Side-chain swaps in a nanobody against GPN-loop GTPase 3

The target was GPN-loop GTPase 3 from Mesangiospermae, possibly a single domain of it: MGYAQLVIGPAGSGKSTYCSSLYQHCETVGRTIHMVNLDPAAEHFSYPVSTDIRELISLDDVMEELGMGPNGGLIYCMEHLEDNLDDWLDEQLEGYLDDDYLVFDCPGNFLYSCLCVLNVVVGYVELDYYSYHTWP

The starting nanobody, numbered sequentially along its chain: EVQLVESGGGLVQPGGSLRLSCAASDYIGEFYVEGWYRQAPGKGREFVAAILKRGRPIYADSVKGRFTISRDNSKNTVYLQMNSLRAEDTAVYYCAAHRPKRSSPSYWGQGTQVTVSS

A model of the two together, with the target as the first chain:
Amino acid sequence: MGYAQLVIGPAGSGKSTYCSSLYQHCETVGRTIHMVNLDPAAEHFSYPVSTDIRELISLDDVMEELGMGPNGGLIYCMEHLEDNLDDWLDEQLEGYLDDDYLVFDCPGNFLYSCLCVLNVVVGYVELDYYSYHTWP
Amino acid sequence: EVQLVESGGGLVQPGGSLRLSCAASDYIGEFYVEGWYRQAPGKGREFVAAILKRGRPIYADSVKGRFTISRDNSKNTVYLQMNSLRAEDTAVYYCAAHRPKRSSPSYWGQGTQVTVSS
């Protein structure tokens, strides 16, 4: 049984800064933490990513291969995730079944992807999560 | 192996309409996008419209409001209704079906010519 945290918030809400600070804190106290990217449109991380949704579906690949614009590409990514995320993530999480701490960095613009994660995570681990962050 | 056959192209006056069809030879439920691309003389292929597995349409900005994509699953056929046609819509139109992974092959039709001319 492990612990999992879902980090949810709109783009620009400080979600990446929170995840980076959490990673650095766990490094300081010696707690093993695995960062999971669930944003198919992610570009850069200031922390190591253990599991990356872009291996399943990437906005950049969709736009390049299918010729869609960013909005259409994201819709495609979200439908693909709804169909495939639970099976894919289940396979990825098999490698982390120890007492590891998992943090899921959810896409801020696509709240429905977080519902897919909840369905998978509730079946495996006790869930500890942060609420939506709003910046003034 | 899936074969895609386009039909419905032709010559039409500006402001006119055409309906393109793309019939698939086999089950297409494993594709996450089925759609239309076009290529004008001397230009690269450009995205026109797609219909996703769950039926949501996606359009290029240049055709929004004028073109409508639809699908009849019972016939394994995708349609492109083209209204208010303009000279700039003149191109060879290709039907395509894409799988979710890059290593999987995409399938393309032979193309059908659409010419918008006075």

All structures and binding effects were predicted by computer, not measured.

The first mutant changed the nanobody's tyrosine 32 to histidine and alanine 50 to valine, and was predicted to bind worse than the starting design, our reference. Tyr32 had rested on the target's His80 and hydrogen-bonded to its Asn84, while Ala50 grazed its Met68. The mutant could not be placed reliably, leaving its contacts unknown.

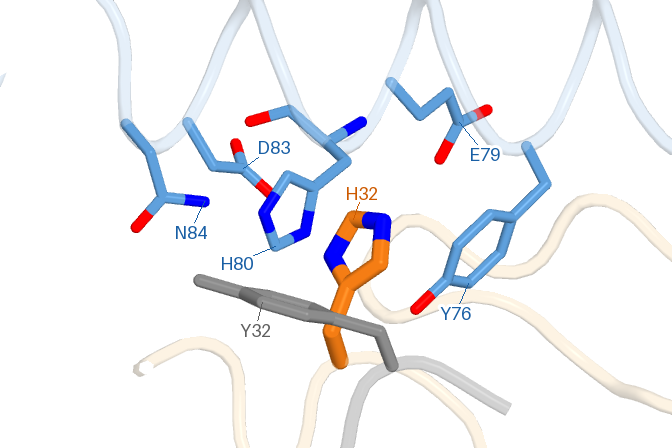
Tyrosine 32 to histidine near the target's His80 and Asn84, with the old side chain gray, the new one orange and target residues blue. The close-ups each come from a single predicted structure, whose polar contacts are dashed; the text goes by what most predictions agree on, which may be fewer bonds.

Valine 33 to tyrosine with leucine 52 to methionine was a probable large impairment. Val33 had sat against the target's Leu66 and Tyr76, and Leu52 against its Ile75, Tyr76 and Glu79. No dependable pose emerged; longer side chains may have crowded this patch.

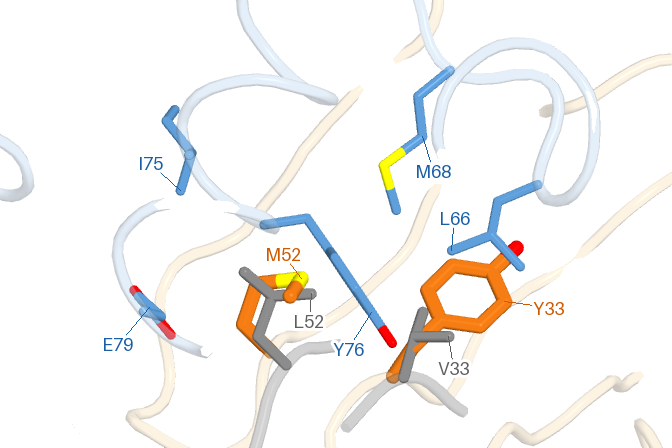
Valine 33 to tyrosine and leucine 52 to methionine by the target's Leu66, Ile75 and Tyr76.

Changing valine 33 to alanine, proline 100 to isoleucine and serine 103 to leucine sharply reduced predicted affinity. Pro100 had leaned on the target's His80, whereas Ser103 had no lasting partner. With the pose uncertain, the contacts offered no explanation.

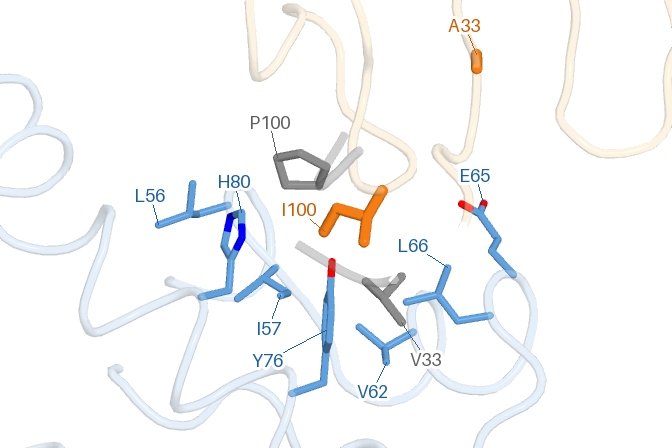
Proline 100 to isoleucine and valine 33 to alanine near the target's Tyr76 and His80.

With arginine 56 to asparagine, proline 100 to histidine and serine 103 to leucine, the nanobody was a better predicted binder and became the reference. Asn56 traded arginine's contact with the target's Ile75 for a hydrogen bond to its Glu79, and His100 found no steady partner. Leu103 settled against the target's Asp61, Val62, Glu65 and Tyr76, plausibly burying surface that serine could not, though the swaps were not separated.

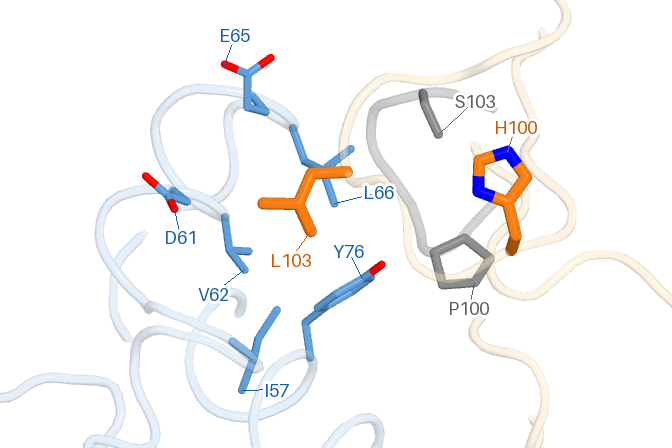
Serine 103 to leucine and proline 100 to histidine, superimposed near the target's Val62, Glu65 and Tyr76.

Leucine 52 to valine with histidine 100 to isoleucine was a likely setback. Ile100 reached the target's Tyr76 and His80, but the shorter Val52 lost Ile75 and Tyr76, keeping only Glu79. The nanobody's Ile58 and Leu103 also shed contacts, so the losses may have outweighed the gain.

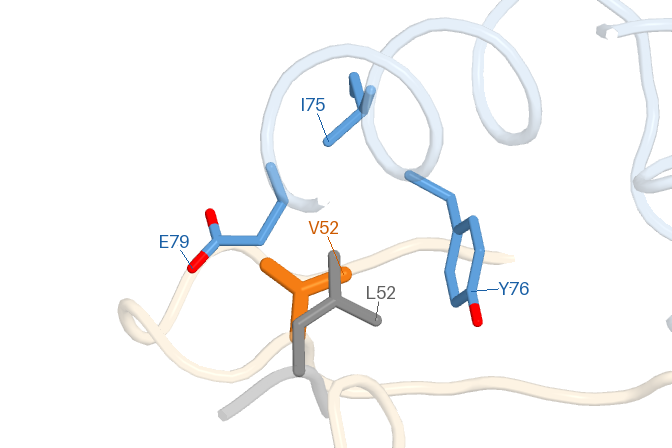
Leucine 52 to valine beside the target's Ile75, Tyr76 and Glu79.

Pairing tyrosine 32 to leucine with leucine 52 to valine lowered computed affinity. Leu32 lay against the target's Tyr76, Glu79 and His80, but could not make the hydrogen bonds that the reference's tyrosine made to the backbone there. Val52 again touched only Glu79, and the nanobody's Leu103 slipped off the target's Val62 and Tyr76.

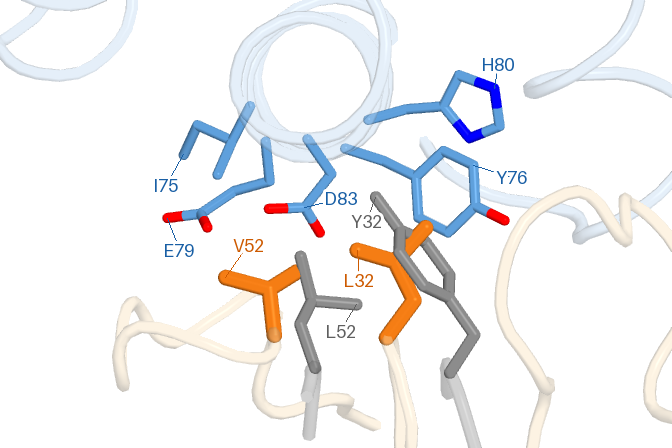
Tyrosine 32 to leucine and leucine 52 to valine near the target's Tyr76, Glu79 and His80.

A mutant carrying tyrosine 32 to leucine, glycine 55 to aspartate, asparagine 56 to aspartate and leucine 103 to valine was modelled as a weaker binder than the reference. Leu32 and Asp55 made no stable contact. Asp56 replaced a hydrogen bond to the target's Glu79 with a nearby like charge, presumably repulsive. The smaller Val103 touched only the target's Glu65 and Leu66.

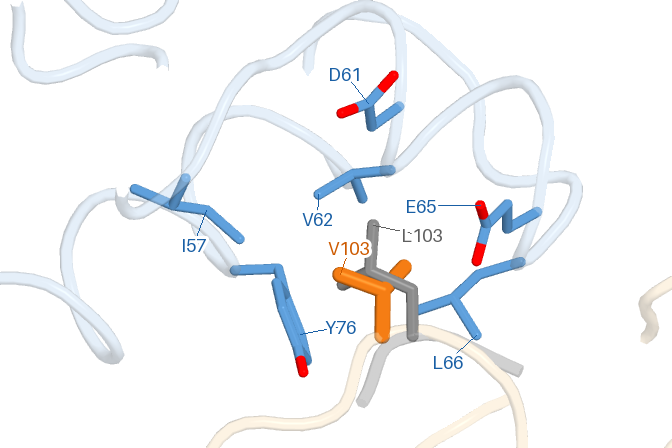
Leucine 103 to valine by the target's Val62, Glu65 and Leu66.

Tyrosine 32 to tryptophan, leucine 52 to alanine, asparagine 56 to aspartate and isoleucine 58 to asparagine made for a probable severe impairment, with no trustworthy pose. Ile58 had covered the target's Met68, Gly72, Ile75 and Tyr76, a largely nonpolar surface where an amide would be expected to fit poorly.

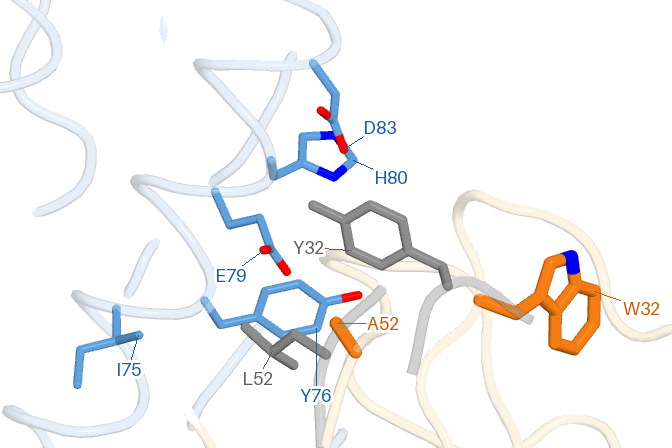
Tyrosine 32 to tryptophan and leucine 52 to alanine, superimposed near the target's Tyr76 and His80.

Swapping tyrosine 32 to phenylalanine, valine 33 to threonine, arginine 54 to glycine and isoleucine 58 to serine cut predicted affinity heavily. The pose was unresolved, but glycine could not keep Arg54's salt bridges to the target's Glu82 and Asp83, and the swaps at 33 and 58 put hydroxyls where nonpolar groups had met its Tyr76.

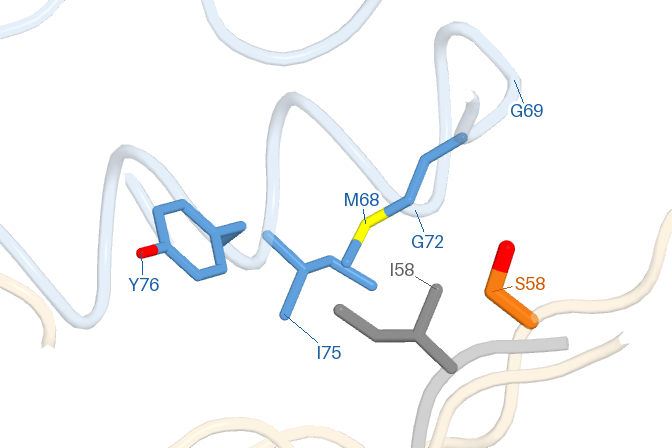
Isoleucine 58 to serine by the target's Met68, Gly72, Ile75 and Tyr76.

The mutant with tyrosine 32 to leucine, glutamate 34 to isoleucine and serine 104 to glycine was expected to bind less well than the reference. Leu32 only brushed the target's Tyr76, and position 34 stayed out of contact. Gly104 gave up serine's hydrogen bond to the target's Glu65, which may have contributed.

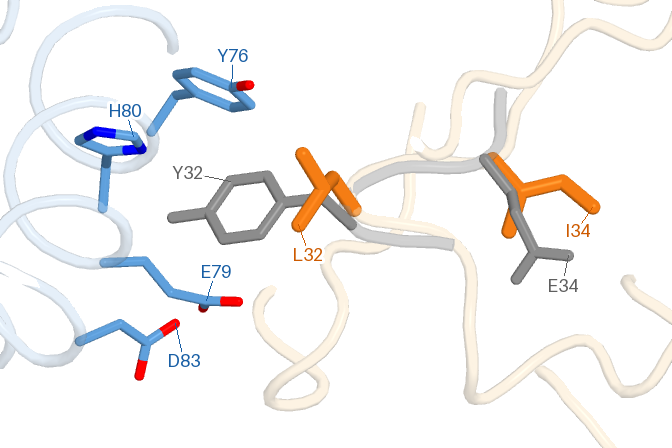
Tyrosine 32 to leucine and glutamate 34 to isoleucine, with the target's Tyr76 and His80.

Arginine 54 to lysine, isoleucine 58 to serine and proline 105 to arginine amounted to a likely major loss, without a credible pose. Lysine kept the charge facing the target's Glu82 and Asp83, but Ile58's nonpolar bulk was gone, and a charge replaced the proline lying on the target's Leu66.

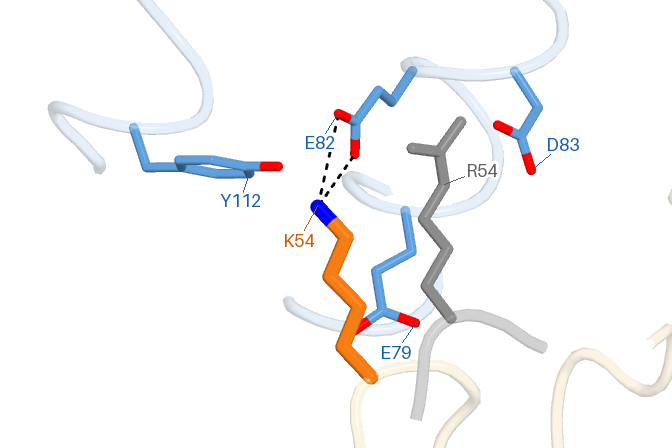
Arginine 54 to lysine near the target's Glu79, Glu82 and Asp83.

Together, tyrosine 32 to arginine, valine 33 to phenylalanine, leucine 52 to asparagine and histidine 98 to asparagine greatly reduced modelled affinity. All these positions had touched the target's Tyr76, His98 through a hydrogen bond. The mutant had no reliable placement, perhaps because so much changed around one ring.

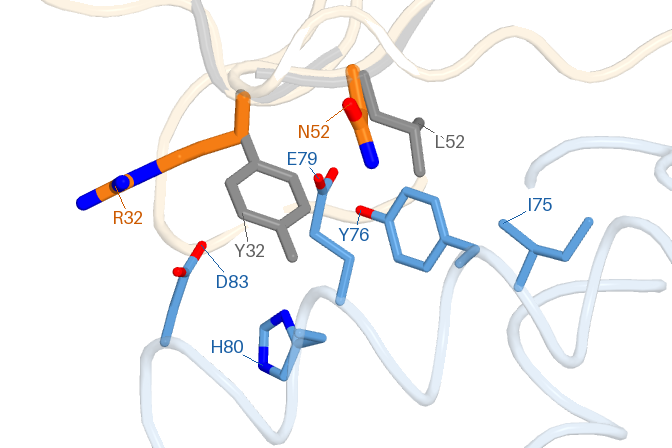
Tyrosine 32 to arginine and leucine 52 to asparagine, superimposed near the target's Tyr76 and Glu79.

Leucine 52 to valine, leucine 103 to proline and serine 104 to arginine gave a far poorer predicted binder, with an uncertain pose. Proline may have bent the CDR3 loop away from the target helix bearing Val62 and Glu65, and Ser104's hydroxyl was no longer available to Glu65.

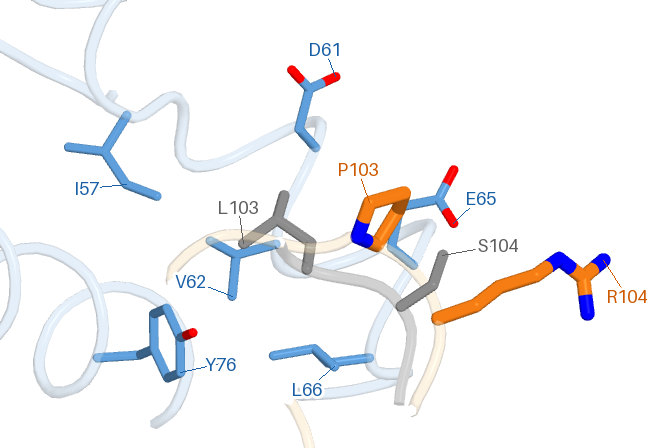
Leucine 103 to proline and serine 104 to arginine, superimposed near the target's Val62 and Glu65.

Tyrosine 32 to leucine with proline 57 to leucine was a probable improvement, and this mutant became the reference. Leu32 lost tyrosine's hydrogen bonds and merely skimmed the target's Glu79. Leu57 grazed the target's Ile75, where proline had made no steady contact, and the nanobody's Asn56 now rested there too. Removing proline may have relaxed CDR2, but such light contacts hardly explained the gain.

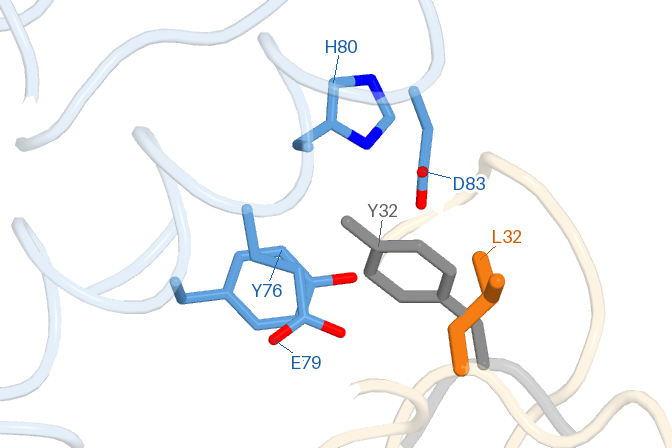
Tyrosine 32 to leucine near the target's Tyr76, Glu79 and His80.

Changing leucine 52 to tyrosine, arginine 54 to methionine, isoleucine 58 to threonine and proline 105 to alanine lowered predicted affinity steeply. No convincing pose remained. Methionine could not form Arg54's salt bridges, and threonine offered less nonpolar surface to the target's Met68 and Ile75.

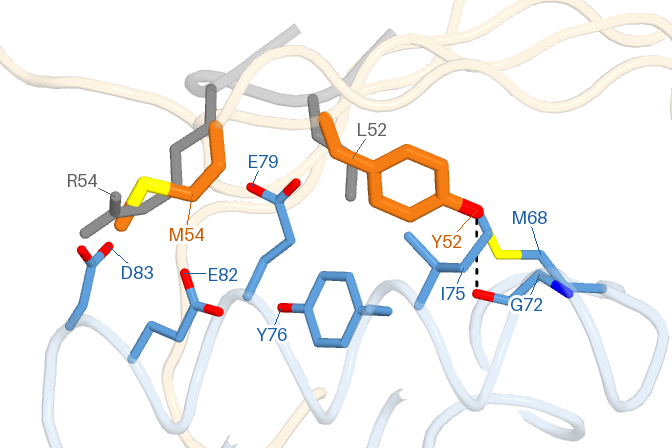
Leucine 52 to tyrosine and arginine 54 to methionine near the target's Tyr76, Glu82 and Asp83.

With leucine 32 to phenylalanine, arginine 54 to proline, asparagine 56 to phenylalanine and leucine 103 to phenylalanine, the mutant was computed to bind far worse than the reference and could not be positioned with confidence. Proline removed both the charge and the backbone amide hydrogen from a position bonded to the target's Glu79, Glu82 and Asp83, and the new rings may have been too bulky.

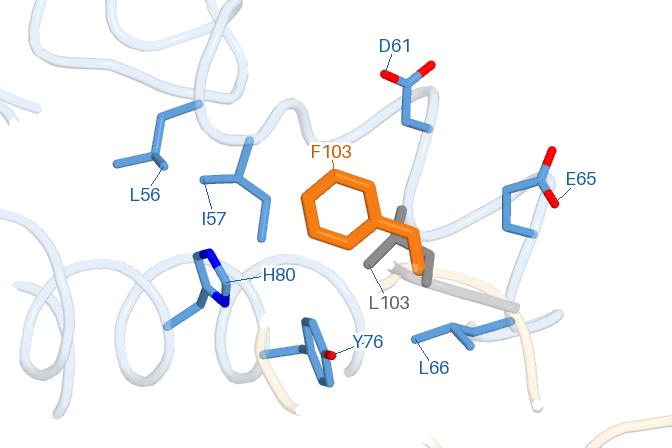
Leucine 103 to phenylalanine by the target's Asp61, Glu65 and Tyr76.

Valine 33 to alanine, leucine 52 to valine, arginine 99 to glycine and histidine 100 to isoleucine brought a likely gain, making this the reference. Ala33 kept the target's Tyr76, Val52 exchanged it for Ile75, and position 99 stayed out of contact. Unlike histidine, Ile100 lay against the target's Asp83 and hydrogen-bonded through its backbone to Asn84. The nanobody's Leu32 also settled onto the target's Tyr76, Glu79 and His80. Ala33, Val52 and Ile100 had each appeared in poorer mutants, so their value probably depended on context, perhaps including a more flexible CDR3.

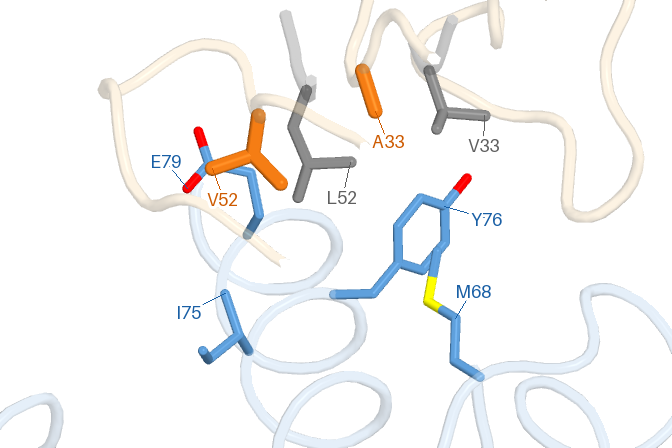
Leucine 52 to valine and valine 33 to alanine near the target's Ile75, Tyr76 and Glu79.

Valine 52 to aspartate, asparagine 56 to aspartate and leucine 57 to tyrosine strongly reduced expected affinity, leaving no dependable pose. All had lain on or near the target's Ile75, and the new carboxylates would probably have been repelled by its Glu79.

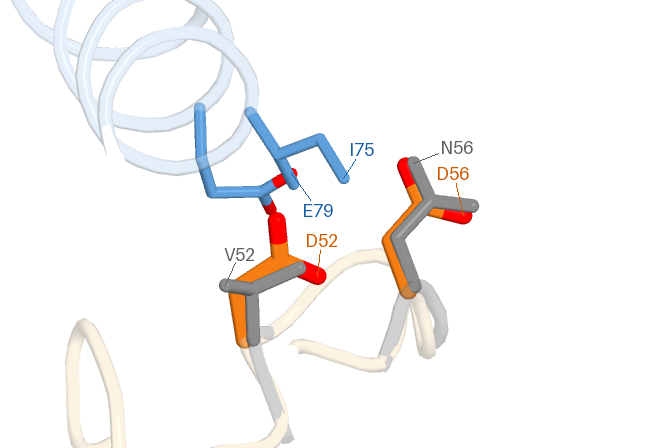
Valine 52 to aspartate and asparagine 56 to aspartate, superimposed beside the target's Ile75 and Glu79.

The best design carried Leu32, Ala33, Val52, Asn56, Leu57, Gly99, Ile100 and Leu103. It was predicted to bind far better than the start, with a moderately confident interface: EVQLVESGGGLVQPGGSLRLSCAASDYIGEFLAEGWYRQAPGKGREFVAAIVKRGNLIYADSVKGRFTISRDNSKNTVYLQMNSLRAEDTAVYYCAAHGIKRLSPSYWGQGTQVTVSS

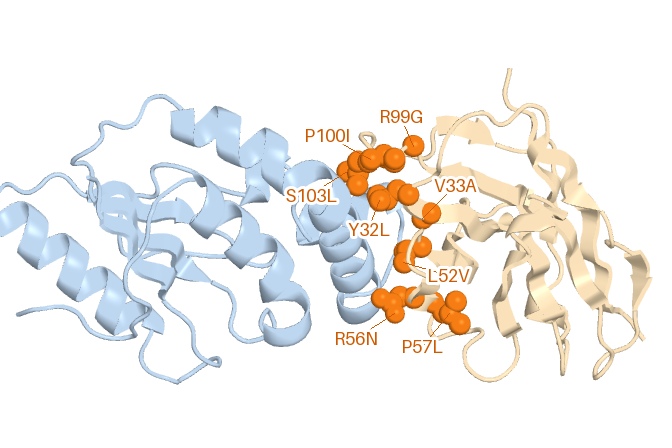
The final complex, with the target pale blue, the nanobody pale orange and side chains differing from the start as orange spheres.

Although no swap was tested alone, the predictions favored nonpolar cover over the target's Leu66, Met68, Ile75 and Tyr76. On the nanobody, that meant a small aliphatic residue at 33, valine or leucine at 52, isoleucine at 58 and leucine at 103, supported by Phe47 and Pro105. Tyr37 hydrogen-bonded to the backbone of the target's Leu66, and His98 to its Tyr76. The target's acidic Glu79, Glu82 and Asp83 were best met by the nanobody's Lys53 and Arg54, with a neutral asparagine at 56. Leu32 and Ile100 were favored only in the right company. The models argued against acids near the target's Glu79, aromatic rings at nanobody positions 33 or 52, polar residues at 58, and replacing Arg54 or Leu103.